Editing a minibinder against a YjbQ family protein

This site on a YjbQ family protein from Thermoprotei mixes acidic side chains with aromatic and aliphatic patches, many of them on loops. A binder has to cover the nonpolar surface while compensating polar groups for the water they lose. The starting design is a 91-residue minibinder that meets the site with its helices 2 and 3. All structures and outcomes here are computed predictions, and none has been measured.

Target: MVTLITLESCGKGVYDITPRILEIVEKSGKNDGVVVVSSLSPLTAIITIEYESRLLGDLLKLIDELPVKDPYLQISLFPRSIALPLVNGDLELGSFQQVALLDLNADKGERKVGVTIL

Starting binder: SDSDSEEDKAVEAELAVIEGALDAILDEAEAKIKKIKDPDAKEDVKYAAYLQMKPFYVQIDELKKRPISQKLRRKLFRTKQRYHAKGVNLQ

Predicted complex (target, then binder):
Amino acid sequence: MVTLITLESCGKGVYDITPRILEIVEKSGKNDGVVVVSSLSPLTAIITIEYESRLLGDLLKLIDELPVKDPYLQISLFPRSIALPLVNGDLELGSFQQVALLDLNADKGERKVGVTIL
Amino acid sequence: SDSDSEEDKAVEAELAVIEGALDAILDEAEAKIKKIKDPDAKEDVKYAAYLQMKPFYVQIDELKKRPISQKLRRKLFRTKQRYHAKGVNLQ
């Protein structure tokens, strides 16, 4: 079963979705397994990253400085889905890592993310 | 188990101390941010607070390695997530 996260994007950016994923995991009652997180909207991807403003700014600048300017090609460099171990009710992330939606859409609007717990 | 309960109490006491330190860092950062108009200067304060908080996040991660209950391990993880969100959302 896939649980949907709907979030309101303010445009191009990186959005921390970890709290929403953890809420879904908690409601599921599952403590061990695999959590698959999938971006379901165009020009979006799922990444893990230290969610800190300077690093996020550097990521977006890095993308802007790619030789290729087509955002549909730029977004293809990032995964649309990631799989994370679920151990004792927690996502196994790096010490400072969050799960984030990378959004290259210029326009504000709704984005969708799927969470599957196996 | 009874030994998990004793260890849980010890770790909860250590966590309370860590939370007090994290709260103090956030309170000071919030007070500074309220006096600042320049968005870049606000981000500098948030970044400095984040750097101050990171050693406490390391301490929380070390507490998770202790022989404690599953419930407390989840609390430690969720506490770190909560403080991170507070720091990101400073205004």

Each variant is built from and compared with the reference, meaning the best design so far. All edits are in the binder.

1. Y50F and R78F go in together. Y50, on helix 2, hydrogen-bonds to target E50 and lies against target E52; R78, on helix 3, touches target L22 and forms a salt bridge with target E26. The model predicts impaired binding. It cannot place the variant reliably. Both edits remove a polar partner for a glutamate, so either could be responsible.

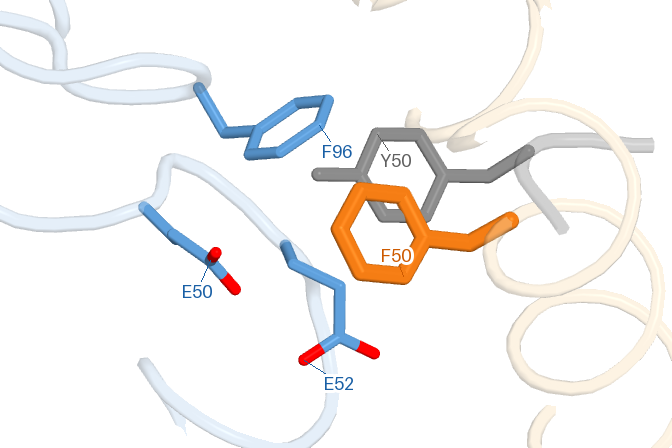
Binder Y50F near target E50, E52 and F96, with the old side chain gray, the new one orange and target residues blue. Here and below, any dashes link polar atoms that lie close in one sampled model; the text counts only contacts that most of the models share.

2. Y50M replaces the ring that lies against target E50 and E52 with a flexible thioether chain. Relative to the reference, Y50M is predicted to disfavor complex formation. No dependable binding geometry emerges, suggesting that the ring, its hydroxyl or both matter.

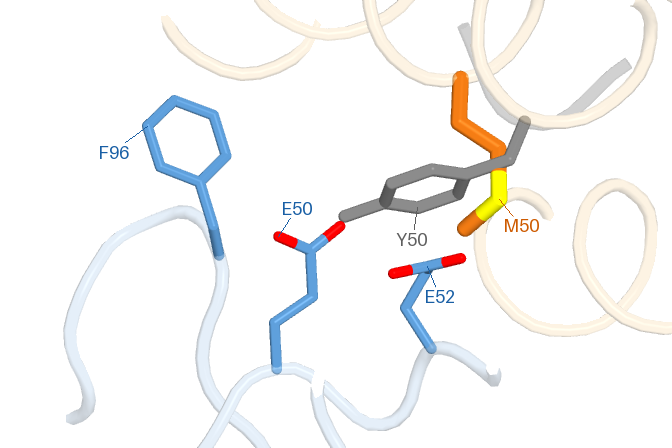
Binder Y50M near target E50, E52 and F96.

3. Y47Q changes a helix 2 tyrosine that rests against target E52 and R54. The Y47Q variant is predicted to bind about as well, and the reference stays. Glutamine keeps both contacts and adds a hydrogen bond to target E52, so the ring appears dispensable.

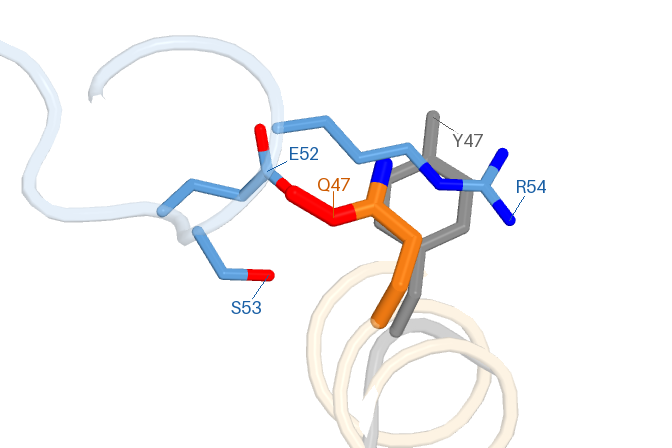
Binder Y47Q near target E52, S53 and R54.

4. R74Y replaces a helix 3 arginine that hydrogen-bonds to target N31. In the model, the change seems to hurt. The variant's placement is uncertain, leaving no contacts to explain why.

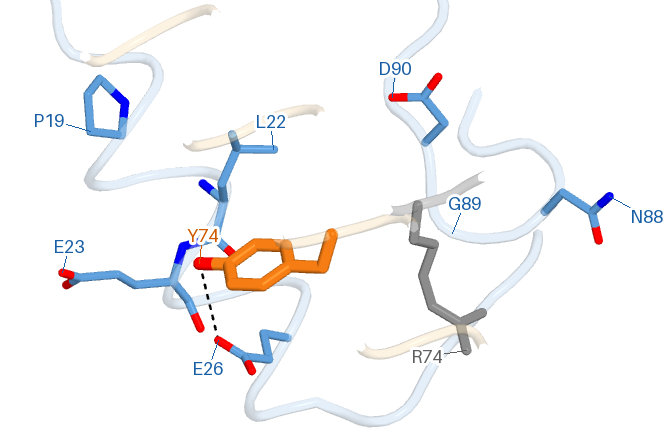
Binder R74Y with target residues including L22, E26, N88 and D90.

5. V58W enlarges a helix 2 valine that only grazes target F96. With V58W included, the binder is expected to track the reference closely, and the edit is not kept. The tryptophan finds no lasting target contact, which probably makes its extra surface irrelevant.

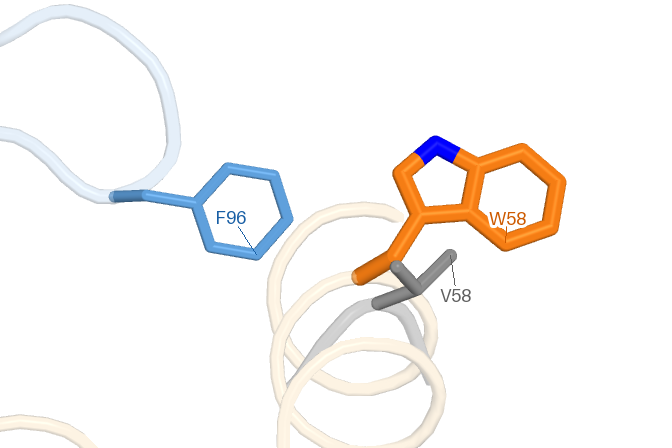
Binder V58W near target F96.

6. Y47L and F77N are combined. Y47 rests against target E52 and R54, while F77, on helix 3, covers target L22 and D90. The binder bearing both is predicted to engage the target more tightly and becomes the reference. L47 keeps the tyrosine's contacts, and N77 hydrogen-bonds to target D90. Nearby, binder R74 gains contact with target E26 and binder Q81 with target T18, while binder R78 leaves target L22. An amide plausibly suits the aspartate better than a phenyl ring does, but neither edit is tested alone.

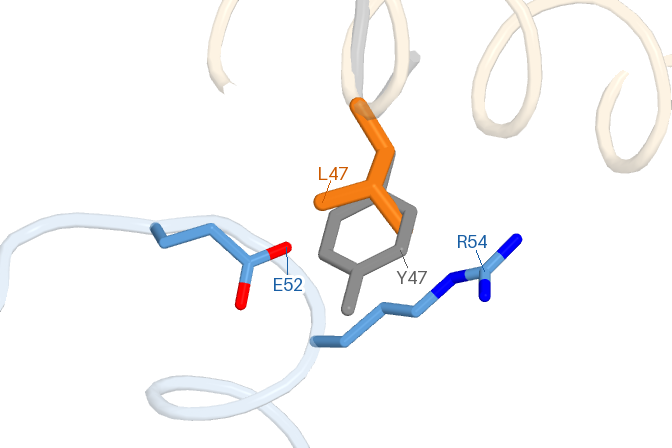
Binder Y47L near target E52 and R54.

7. Q81N shortens a helix 3 glutamine that nestles against target T18, P19 and L22 and hydrogen-bonds to target Q98. Model output for Q81N is impaired binding. The complex is poorly defined; one methylene shorter, the amide may no longer reach its partner.

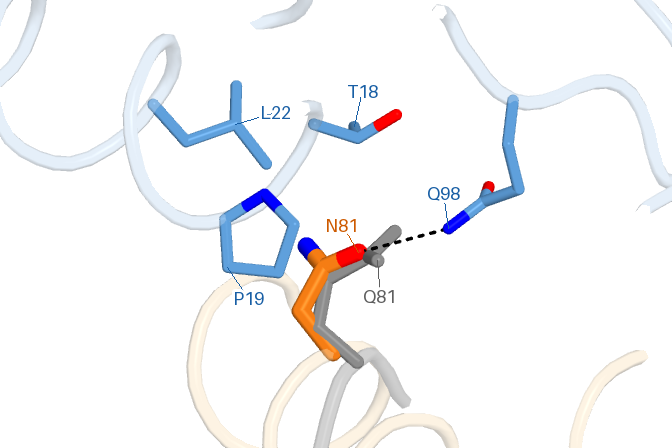
Binder Q81N near target T18, P19, L22 and Q98.

8. Q81T puts a short, branched side chain in place of the same glutamine, between the target helix and target Q98. Relative to the reference, it seems to disfavor complex formation in the model. Again no reliable arrangement appears. Both substitutions suggest that polarity without glutamine's reach is insufficient.

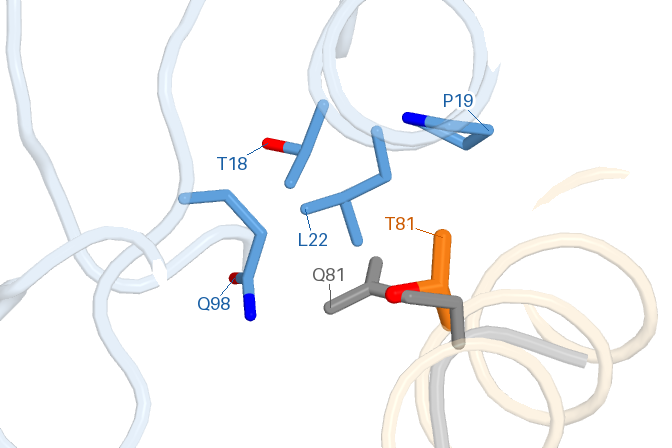
Binder Q81T near target T18, P19, L22 and Q98.

9. R73Y replaces a helix 3 arginine that leans on target N88. The variant is predicted to bind worse. Tyrosine keeps that contact, binder N77 settles against target D90, and binder R74 loses contact with target E26. These small shifts do not clearly explain the result, though losing positive charge near an acidic surface may contribute.

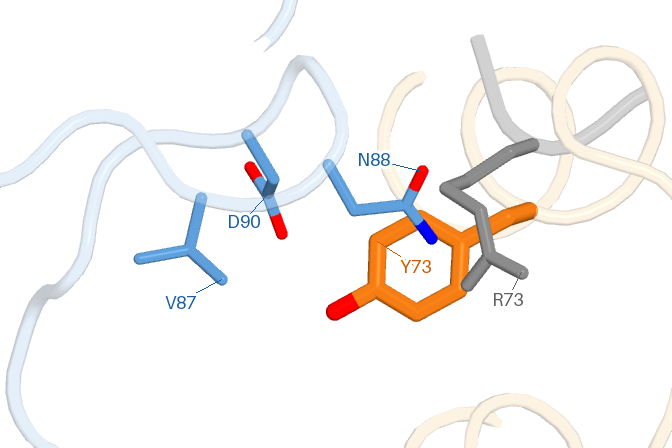
Binder R73Y near target V87, N88 and D90.

10. Y50W substitutes an indole for the phenol that hydrogen-bonds to target E50 and touches target E52. The change seems to do nothing to predicted binding and is not kept. Tryptophan preserves those interactions and also reaches target Y51. Binder K80 gains a hydrogen bond to the backbone of target S95, while binder H84 loses one to that of target Y51. Taken with variants 1 and 2, this suggests that position 50 suits an aromatic hydrogen-bond donor.

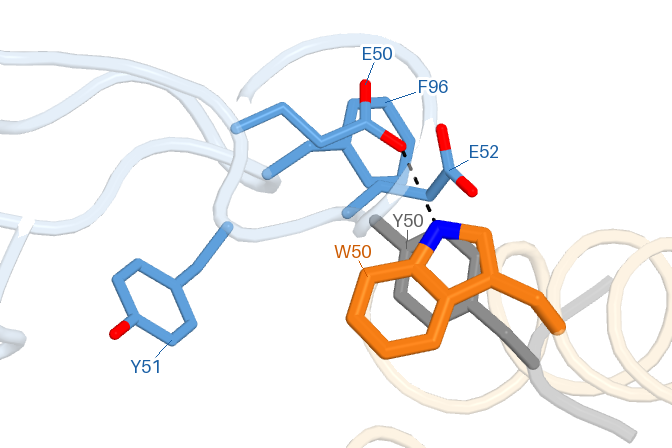
Binder Y50W near target E50, Y51, E52 and F96.

11. K64S and R74N shorten two basic residues. K64, on helix 2, forms a salt bridge with target D90; R74 touches target E26 and hydrogen-bonds to target N31. Model output for the pair is greatly impaired binding. The binder has no trustworthy placement. Lost reach and positive charge beside two carboxylates are likely causes, but the edits cannot be separated.

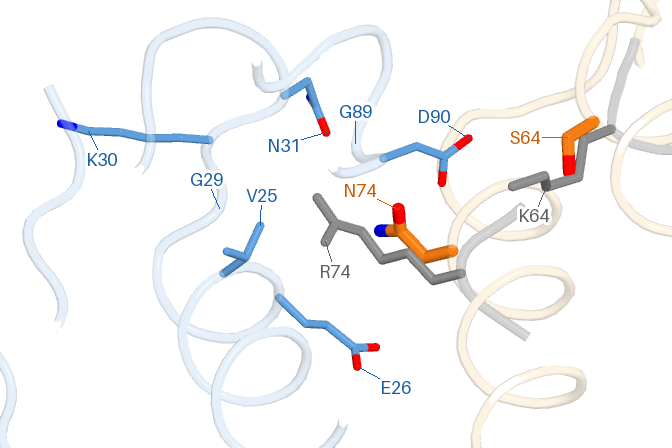
Binder R74N and K64S with target residues including E26, N31 and D90.

12. R74Y is now made in the reference carrying L47 and N77, where the arginine contacts target E26 and N31. The binder bearing R74Y is predicted to engage the target far more tightly and becomes the reference. Tyrosine keeps the contact with target E26 and the hydrogen bond to target N31, which binder Q70 now touches too. Binder N77 lies against target D90 and moves its hydrogen bond to the backbone of target G89. The same edit is unfavorable in variant 4, so its effect depends on context. Position 77 is one helical turn away, and replacing its phenylalanine may leave room for the tyrosine, although Y47L also distinguishes the two backgrounds.

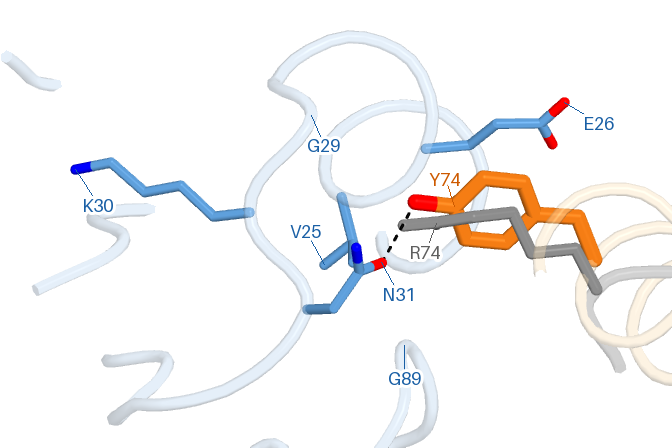
Binder R74Y with target residues including E26, N31 and G89.

13. Y50A and N77Q come together. Y50 contacts target E50 and E52, and N77 contacts target G89 and D90. The model predicts greatly impaired binding. No credible complex forms. Alanine lacks both ring and donor, consistent with the earlier results at position 50; the longer glutamine may also fit the target loop poorly, but its share is unknown.

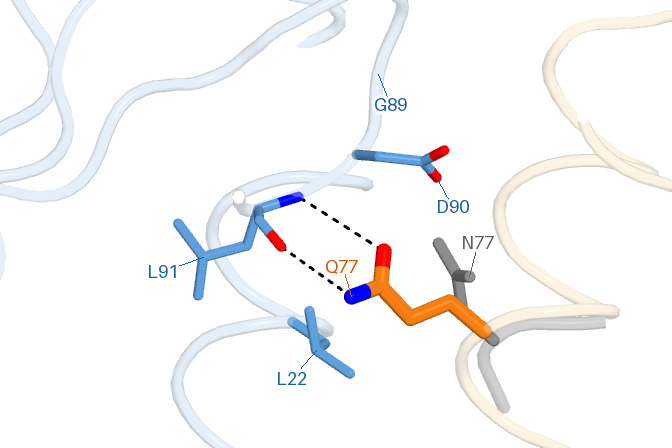
Binder N77Q near target L22, G89, D90 and L91.

14. E43K and K54E reverse two charges on helix 2. E43 hydrogen-bonds to target S53, while K54 pairs with target E50 and lies against target F96. Relative to the reference, the pair is predicted to strongly disfavor complex formation. The new contacts cannot be assigned reliably. Repulsion between binder E54 and target E50 is plausible, though E43K may contribute as well.

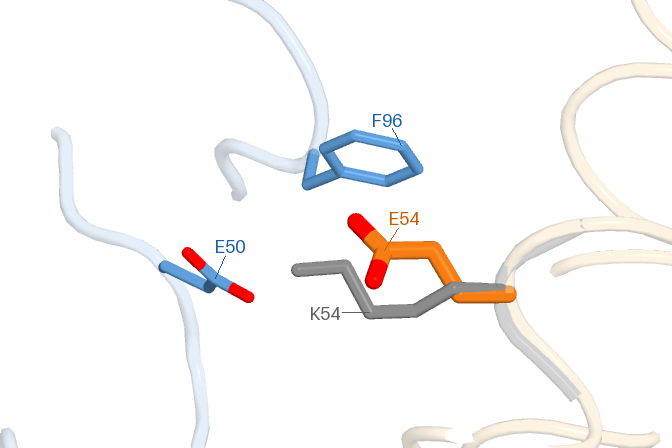
Binder K54E near target E50 and F96, with the variant laid onto the earlier design's pose.

15. V58L modestly enlarges the valine, which now sits against target F96. The variant is predicted to bind about as well and is not kept. Leucine makes the same contact. As with tryptophan, extra bulk here appears to offer nothing.

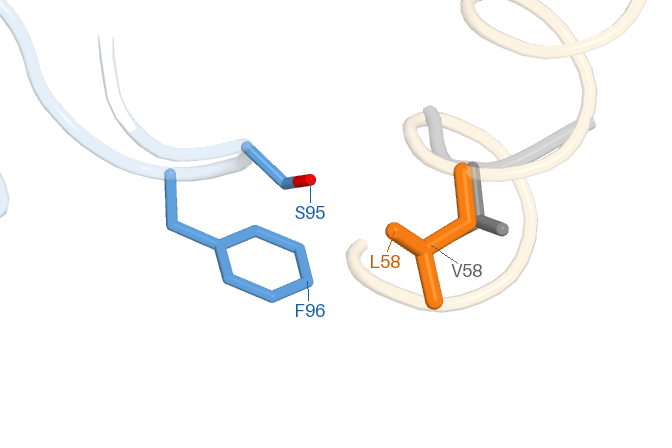
Binder V58L near target S95 and F96.

16. G87M adds a side chain at a helix 3 position with no persistent target contact. In the model, the change seems to help, and it is kept. Methionine only brushes target Y51 and E52; binder Y57 gains contact with target F96, and binder L47 loses contact with target E52. Such light contacts explain little, and replacing glycine may instead stabilize the helix.

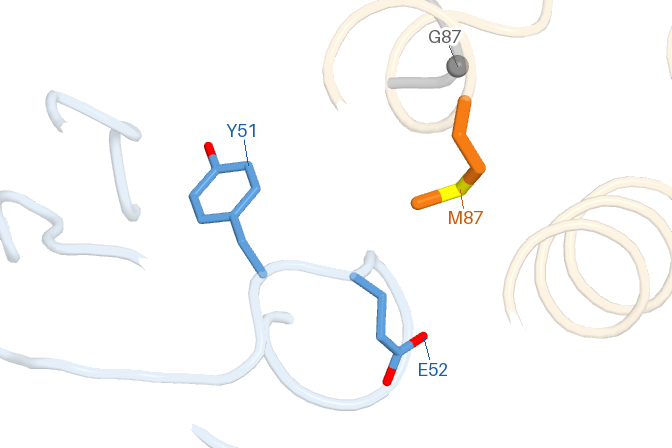
Binder G87M near target Y51 and E52.

The best design is variant 16, which carries Y47L, R74Y, F77N and G87M. It is predicted to bind far better than the start, with a confidently modelled interface.

Final binder: SDSDSEEDKAVEAELAVIEGALDAILDEAEAKIKKIKDPDAKEDVKLAAYLQMKPFYVQIDELKKRPISQKLRYKLNRTKQRYHAKMVNLQ

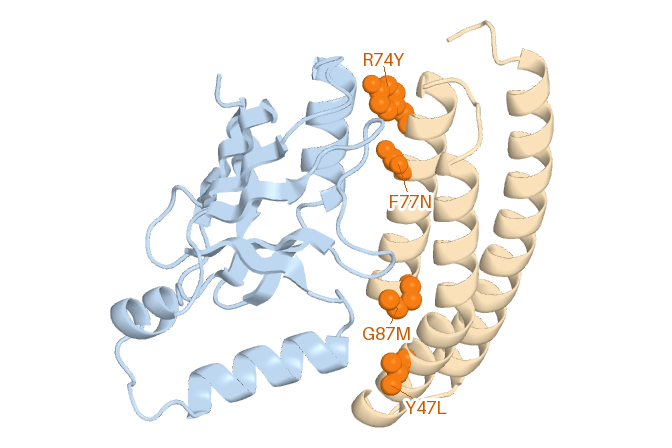
The final complex, with the target pale blue, the binder pale orange and side chains that differ from the start as orange spheres.

On binder helix 2, the predictions favor an aromatic donor, tyrosine or tryptophan, at position 50 and retain lysine at 54, both facing target E50. Binder Y57 and V58 cover target F96, with no gain from enlarging 58. Position 47 needs no ring.

On helix 3, they favor glutamine at 81, long enough to span from the target helix to target Q98. They favor tyrosine at 74, against target E26 and N31, when the binder also carries L47 and N77, the latter bonding to the target's loop backbone. Methionine is preferred to glycine at 87, beside binder H84 and V88, which cover target Y51.

The predictions argue against shortening binder Q81, removing the aromatic donor at 50 or putting tyrosine at 73. On the evidence of paired edits only, they also favor preserving the salt bridges from binder K54, K64 and R78 to target E50, D90 and E26, respectively.